The target is a peptidase M15B domain-containing protein from Clostridiaceae.

Target sequence: MLNEKTREAAVLFLRIAEDQGLEVMITETYRTQERQDYLYEQGRTRPGQVVTWTRNSQHTKRNAFDIAKNVRGEEYSDKEFFRKAAEIGEMIGLEAGYFWGDGKQDMPHFQMNRFGRIYYPEGYE

Starting nanobody, numbered sequentially along the chain: EVQLVESGGGVVQPGGSLRLSCVASRIIKFIFSVAWYRQTPGNQRDWLATIYFIGRTNYADSVKGRFTVSRDNAKNTVYLQMNSLRPEDTALYYCRDRFYGYWGQGTLVTVSS

The predicted pose of the binder on its target:
Amino acid sequence: MLNEKTREAAVLFLRIAEDQGLEVMITETYRTQERQDYLYEQGRTRPGQVVTWTRNSQHTKRNAFDIAKNVRGEEYSDKEFFRKAAEIGEMIGLEAGYFWGDGKQDMPHFQMNRFGRIYYPEGYE
Amino acid sequence: EVQLVESGGGVVQPGGSLRLSCVASRIIKFIFSVAWYRQTPGNQRDWLATIYFIGRTNYADSVKGRFTVSRDNAKNTVYLQMNSLRPEDTALYYCRDRFYGYWGQGTLVTVSS
Repeated sequence: MLNEKTREAAVLFLRIAEDQGLEVMITETYRTQERQDYLYEQGRTRPGQVVTWTRNSQHTKRNAFDIAKNVRGEEYSDKEFFRKAAEIGEMIGLEAGYFWGDGKQDMPHFQMNRFGRIYYPEGYE
Repeated sequence: EVQLVESGGGVVQPGGSLRLSCVASRIIKFIFSVAWYRQTPGNQRDWLATIYFIGRTNYADSVKGRFTVSRDNAKNTVYLQMNSLRPEDTALYYCRDRFYGYWGQGTLVTVSS
């Protein structure tokens, strides 16, 4: 479950994405601190590929959500889908993991900006 | 129906500058990312620069340091500032909306003495 402001942003994001023909599914919203610490240790103290860059995930604050393409068999393979979704998210004030540099790209990930500000495009208020 | 319109092309001497504009028409609801390309006769369009809605930019090595892309979201306009122009920069310049895939009609830049 998302906090109220981040939920408001996610609803706006989904409405705009639908209007632009993107088939979006939200796949993750909340993560416990215990789960986040476990994921952080992968590729560090536990074997496996590194999957997160922080112990202080915005998911544990109910401030982030992940997406997938809502097409069976293509949930994560369409990089253009994730780019378009990221552009929509950043237009309304979400921070998109798609644009994170230095090898830290997280294509499905969105989080509320630190000011909690949502930009409503004309016609969506 | 025209979705994108380039302008600002013209004739300029080597070493000169031009500023191109790309204005979205009433059909494009959002201007997300826009890329600039150029084309000489008989060749494919070459990518030059991309700008995203929030101002992130990328440049082709051939123009880095000489060309600057910028945007004014209130005017639905993207600019390409071209400095230190060379005869090799002579081309038809296009903007492209990367989200919807629309192309403008092009604006001609000629660099010659």

All structures and outcomes here are computed predictions, and none has been checked by experiment.

What happens when the binder takes F32L+Y100N, in CDR1 and CDR3 respectively? The pair is favored by the calculation and becomes the template, the design on which further mutations are made. Binder F32 lies against target E87, I88 and M91, and the smaller leucine keeps E87 and M91. Binder Y100 forms a hydrogen bond with target Q20, which asparagine only grazes. These lost contacts do not explain the gain, and neither mutation can be credited alone.

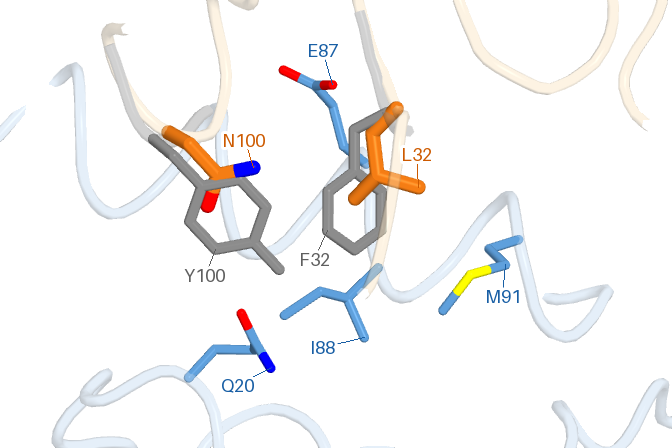
F32L+Y100N is shown with target Q20, E87, I88 and M91, with old side chains in gray, new ones in orange and target residues in blue. Only one of the repeated predictions is pictured each time, with dashes for its possible hydrogen bonds; the description keeps to bonds found in a majority of the models.

How does R56S, in CDR2, compare with this template? It is far inferior by the score and is discarded. Binder R56 forms a salt bridge with target E90 and rests against target F99. With serine, the nanobody has no reliable predicted placement. A short, neutral side chain presumably supplies neither the charge for the glutamate nor the reach for the ring.

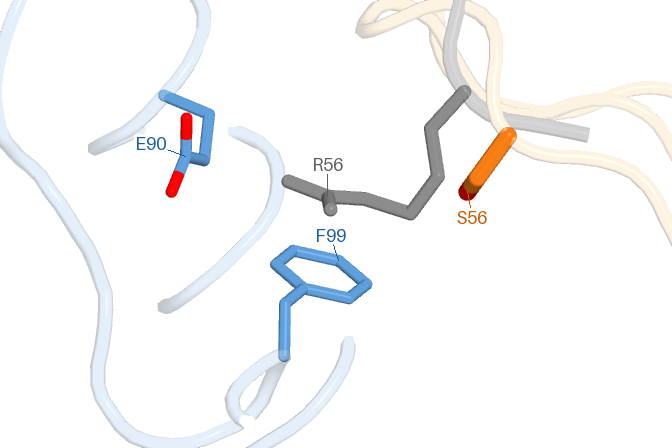
R56S is shown with target E90 and F99.

What about Y52R, in the same loop? The calculation rates it about level, so the template stays. Binder Y52 touches target E87 and F99. The new arginine keeps target F99 and forms a salt bridge with E90, but binder R56 loses both of those contacts. One arginine seems simply to take over the other's job.

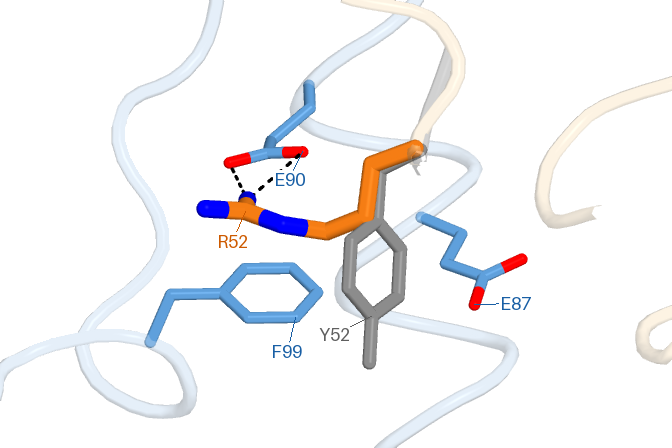
Y52R is shown with target E87, E90 and F99.

Where does K29Q, in CDR1, leave the design? It is strongly disfavored by the calculation. Binder K29 only brushes target Q20 and Y124, yet the glutamine variant cannot be placed with confidence. Such light contacts do not account for the result. The positive charge may matter, or lysine may help the loop keep its shape.

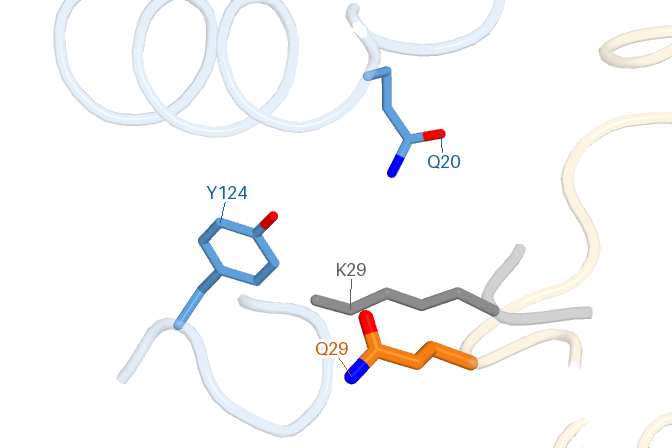
K29Q is shown with target Q20 and Y124.

What does F30M do at the neighboring position? It is essentially tied by the score and is not adopted. The ring of binder F30 spreads across target I16, Q20, M91, P121 and Y124, a largely nonpolar patch. Methionine retains only M91 and P121, which suggests that a flexible hydrophobic side chain can serve without covering the whole patch.

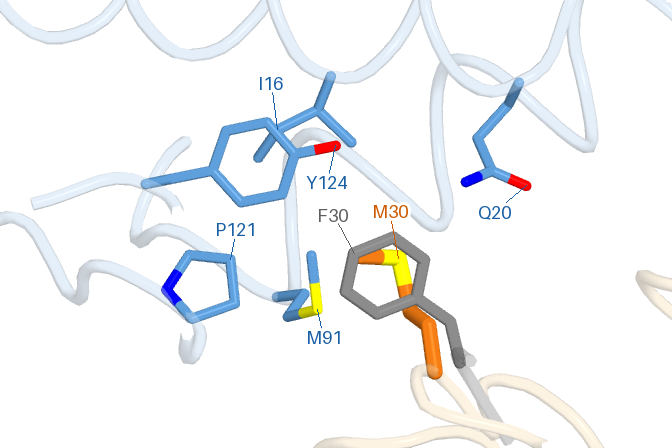
F30M is shown with target I16, Q20, M91, P121 and Y124.

Back in CDR2, how does R56Y fare? It is inferior by the score, though less severely than R56S. Tyrosine still lies against target F99, but the arginine's salt bridge to target E90 is gone. Taken together, the two substitutions suggest that contact with the ring is worth something and that the charge pair adds to it.

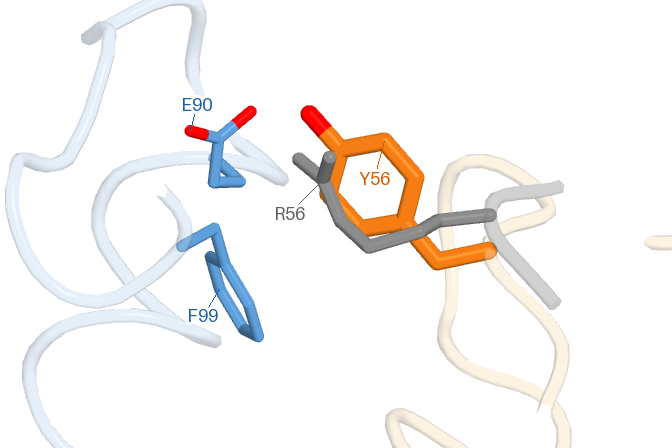
R56Y is shown with target E90 and F99.

And if the mutation is F30I? The calculation finds little difference, and the template keeps phenylalanine. Of the patch covered by binder F30, the shorter, branched isoleucine reaches only target M91. Phenylalanine, methionine and isoleucine all share this contact, so nonpolar packing there may be the core of the position's role.

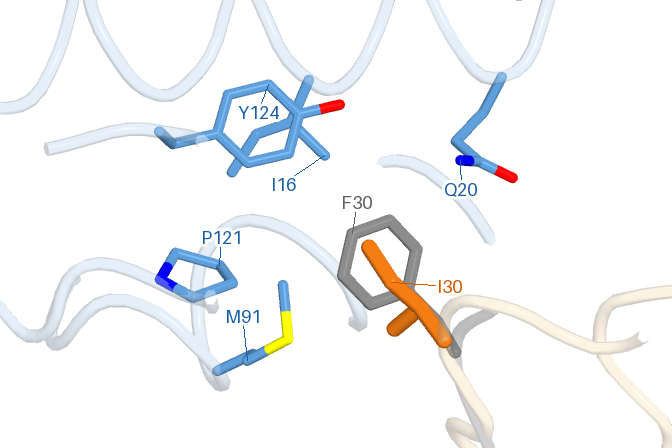
F30I is shown with target I16, Q20, M91, P121 and Y124.

What comes of F53I+F99Y, which changes binder residues in CDR2 and CDR3? The pair is heavily disfavored by the calculation, and no dependable binding arrangement emerges. In the template, binder F53 touches target M91. Binder F99 nestles among target Q20, K84, E87 and I88, with a backbone hydrogen bond to K84. An added hydroxyl might crowd that site, or isoleucine might cover M91 poorly, but this step cannot separate the two.

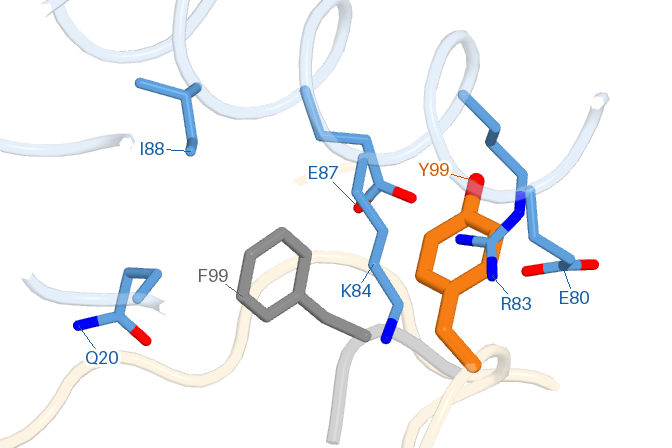
F99Y is shown with target Q20, E80, R83, K84, E87 and I88, with the variant laid onto the earlier design's pose.

What does the binder's F99D do on its own? It is far inferior by the score. Aspartate still touches target K84 and forms a salt bridge with R83, but it gives up the ring's packing on Q20 and I88 and sits near the like charges of E80 and E87.

The rest of the interface shifts too. Binder Y52 now meets target R83, binder I54 meets target F99, and binder F53 makes a backbone hydrogen bond to target E87. Meanwhile binder L32 leaves target M91, and binder S33 loses its hydrogen bonds to target E87. The new contacts apparently cannot make up for those they displace.

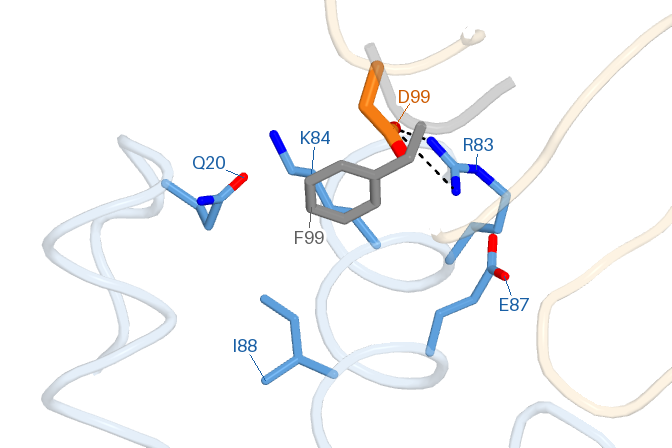
F99D is shown with target Q20, R83, K84, E87 and I88.

How does uncharged F99Q compare at the same binder position? It too is strongly disfavored by the calculation, and its placement on the target is uncertain. Charge repulsion therefore cannot be the common explanation. More likely, both polar side chains lack the broad nonpolar face that phenylalanine presents to target I88 and the hydrocarbon portions of Q20, K84 and E87.

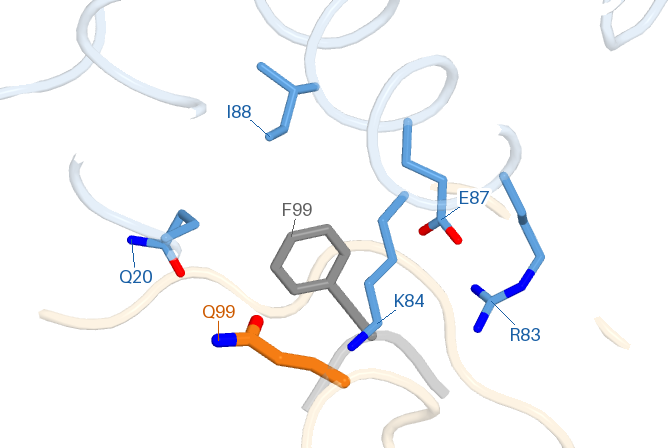
F99Q is shown with target Q20, R83, K84, E87 and I88, with the variant laid onto the earlier design's pose.

What is the effect of F30H in CDR1? The variant is far inferior by the score, with no trustworthy model of the complex. Histidine retains an aromatic ring but brings polar nitrogens to where binder F30 meets target I16, M91 and P121. Since methionine and isoleucine are tolerated, hydrophobic character seems to count for more here than aromaticity.

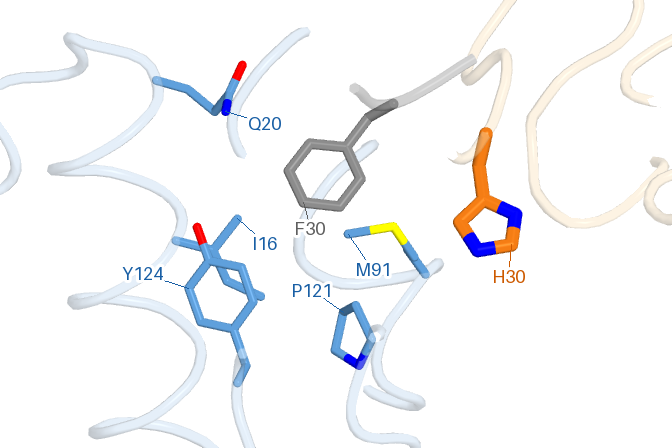
F30H is shown with target I16, Q20, M91, P121 and Y124, with the variant laid onto the earlier design's pose.

What if the binder carries K29Y+F99T? The calculation disfavors this by a wide margin and settles on no convincing placement. The mutations remove both the lysine at the edge of target Q20 and Y124 and the ring beside target K84 and I88. Threonine is probably too small to stand in for that ring, but both positions have already proved sensitive, so either could be responsible.

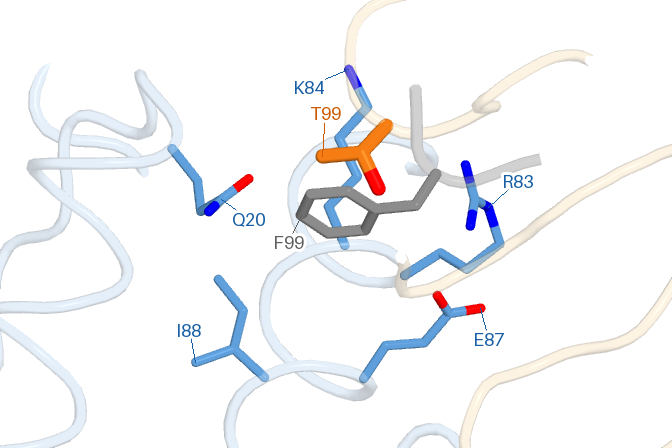
F99T is shown with target Q20, R83, K84, E87 and I88.

How does G101D, in CDR3, turn out? It is superior by the score and joins F32L+Y100N in the template. Neither the glycine nor the aspartate makes a steady contact with the target at this step, so direct interactions do not explain the gain. Replacing a flexible glycine might steady the loop, or the added negative charge might act at a distance.

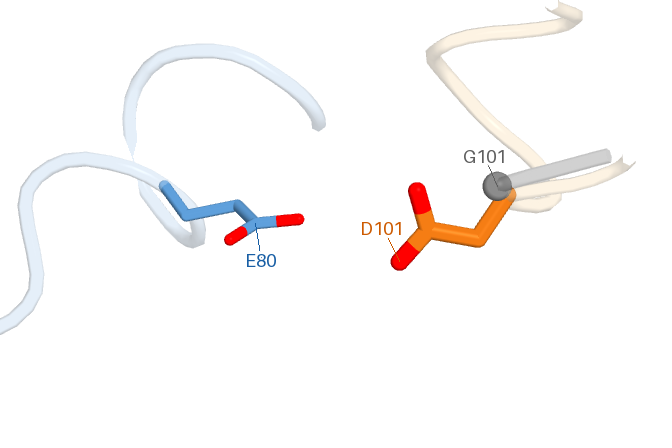
G101D is shown with target E80.

What does F30R+I54S, spanning CDR1 and CDR2, do to the updated template? It is sharply disfavored by the calculation. Arginine keeps only target M91 from the patch under binder F30, while serine exchanges the packing of binder I54 against target E90 for a hydrogen bond. F30I also keeps only M91 without penalty, so shrinking that footprint is unlikely to be the whole cause. A charge on the nonpolar patch, the loss of I54, or both may be costly.

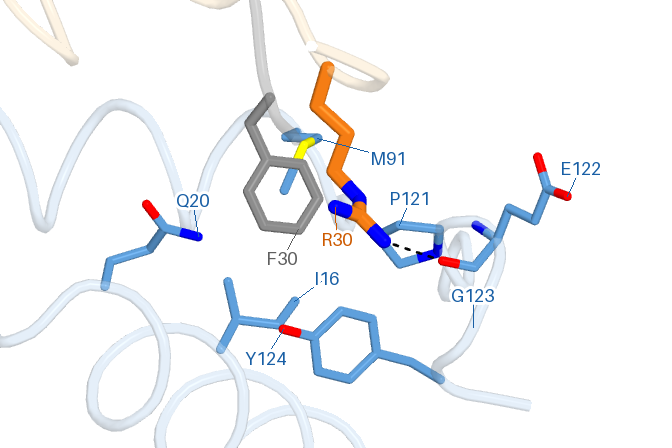
F30R is shown with target I16, Q20, M91, P121, E122, G123 and Y124.

What follows from S33G, in CDR1? The variant is far inferior by the score and cannot be positioned reliably. Binder S33 holds target E87 with hydrogen bonds from both side chain and backbone. Glycine removes the hydroxyl, and its flexibility may also loosen the backbone bond.

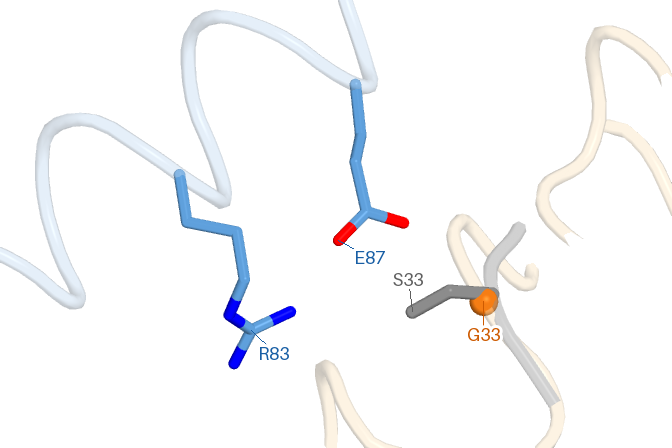
S33G is shown with target R83 and E87, with the variant laid onto the earlier design's pose.

And S33D+R98V, in CDR1 and CDR3? The calculation strongly disfavors the pair, again without a credible arrangement on the target. Aspartate replaces the hydrogen bond donor of binder S33 with a negative charge that would be expected to repel target E87. Binder R98 lies against target R83 and makes a backbone hydrogen bond to it, despite their like charges. Valine would remove that repulsion but also shorten the packing surface, and its separate effect is unknown.

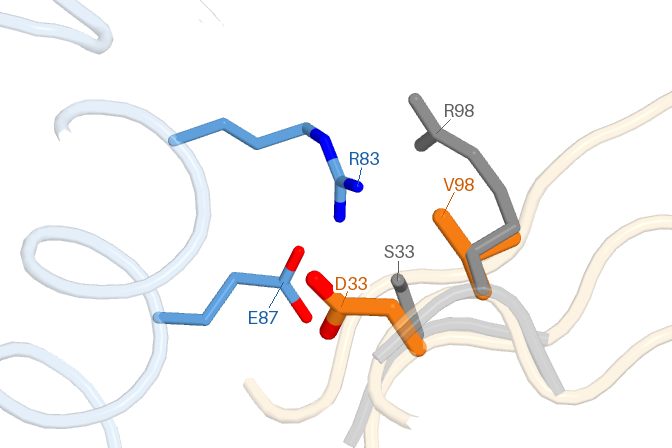
S33D+R98V is shown with target R83 and E87, with the variant laid onto the earlier design's pose.

How do two changes within CDR1, F30W+L32I, play out? They are much inferior by the score. Tryptophan keeps target M91, P121 and Y124 but loses I16 and Q20. Isoleucine keeps target E87 and M91 but misses I88, which binder L32 touches in this template. Binder R98 gains a salt bridge to target E87, while binder S33 loses its backbone bond to that residue. The larger ring or the altered branching may displace the loop, though the step does not tell us which.

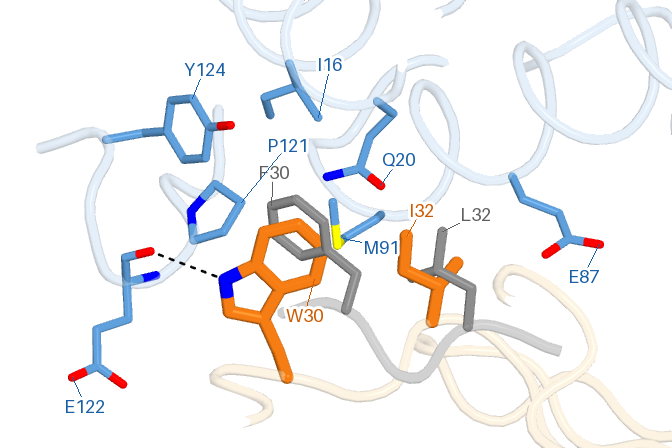
F30W+L32I is shown with target I16, Q20, E87, M91, P121, E122 and Y124.

What about I31L, between those two positions? It is favored by the calculation and is carried into the template. Neither isoleucine nor leucine has a lasting contact with the target, so any benefit is probably indirect. Moving the branch point away from the backbone may help CDR1 present binder F30, L32 and S33.

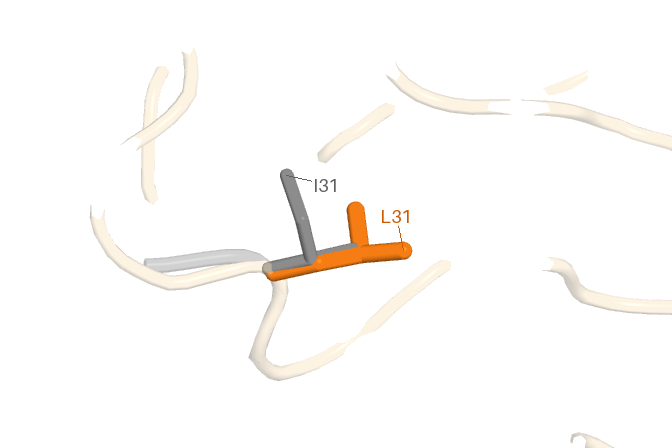
I31L is shown, with no target residue close enough to be drawn.

How does S33G behave with L31 in place? Once more it is heavily disfavored by the calculation, and the model of the complex is unreliable. The template still ties binder S33 to target E87 through side chain and backbone. Seeing the same result in two backgrounds strengthens the inference that this serine anchors the loop.

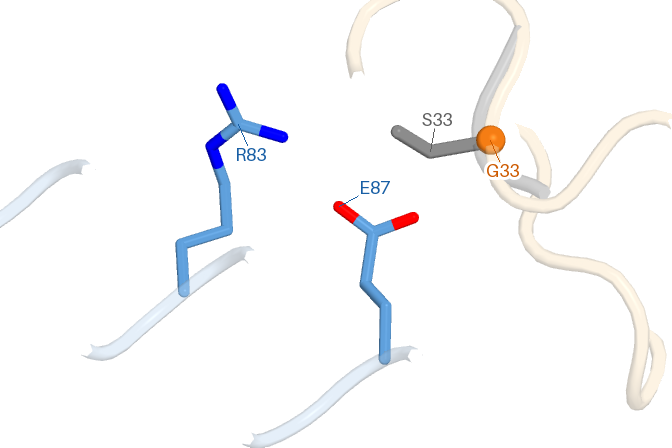
S33G is shown with target R83 and E87, with the variant laid onto the earlier design's pose.

The best design overall carries I31L+F32L+Y100N+G101D. It is far superior to the starting nanobody by the score, and its interface is predicted with confidence. In this model, binder D101 forms a salt bridge with target K84 while lying near the like charge of E80. That bridge is not seen when the mutation first appears, so it is only a possible reason for the gain.

Final sequence: EVQLVESGGGVVQPGGSLRLSCVASRIIKFLLSVAWYRQTPGNQRDWLATIYFIGRTNYADSVKGRFTVSRDNAKNTVYLQMNSLRPEDTALYYCRDRFNDYWGQGTLVTVSS

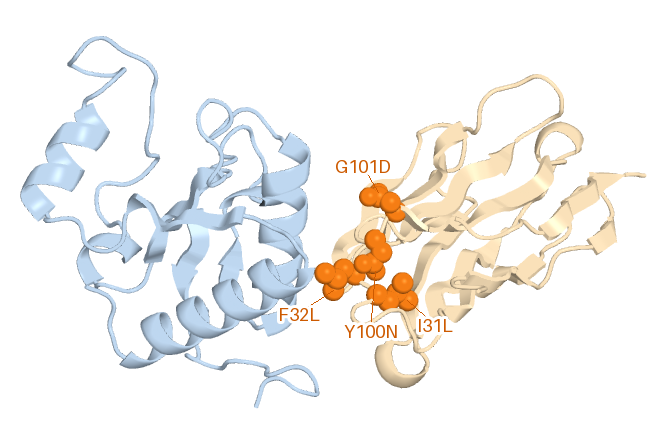
The whole final complex is shown with the target in pale blue, the binder in pale orange and the side chains that differ from the start as orange spheres.

So what does this target want from a binder? The predictions favor nonpolar cover around target M91, supplied by binder F30, L32 and F53. Position 30 accepts phenylalanine, methionine or isoleucine, but not histidine. At binder position 99 they favor phenylalanine, set against target Q20, K84, E87 and I88, and no replacement tried there holds up.

Beside this packing, the predictions favor serine at binder position 33 to hydrogen-bond with target E87, and an arginine that pairs with target E90 while resting on target F99. Binder R56 fills that role, and adding R52 brings no further gain. They also favor keeping binder K29 and adopting L31 and D101, although contacts explain these preferences poorly. Binder Y52, I54 and R98 complete the modelled interface, but the last two are never varied alone.

The calculations argue against polar or charged side chains at the binder's hydrophobic anchors, against removing the serine hydroxyl, and against leaving target E90 without a positive partner. A new salt bridge or hydrogen bond is not enough to improve the prediction when it comes at the expense of those contacts.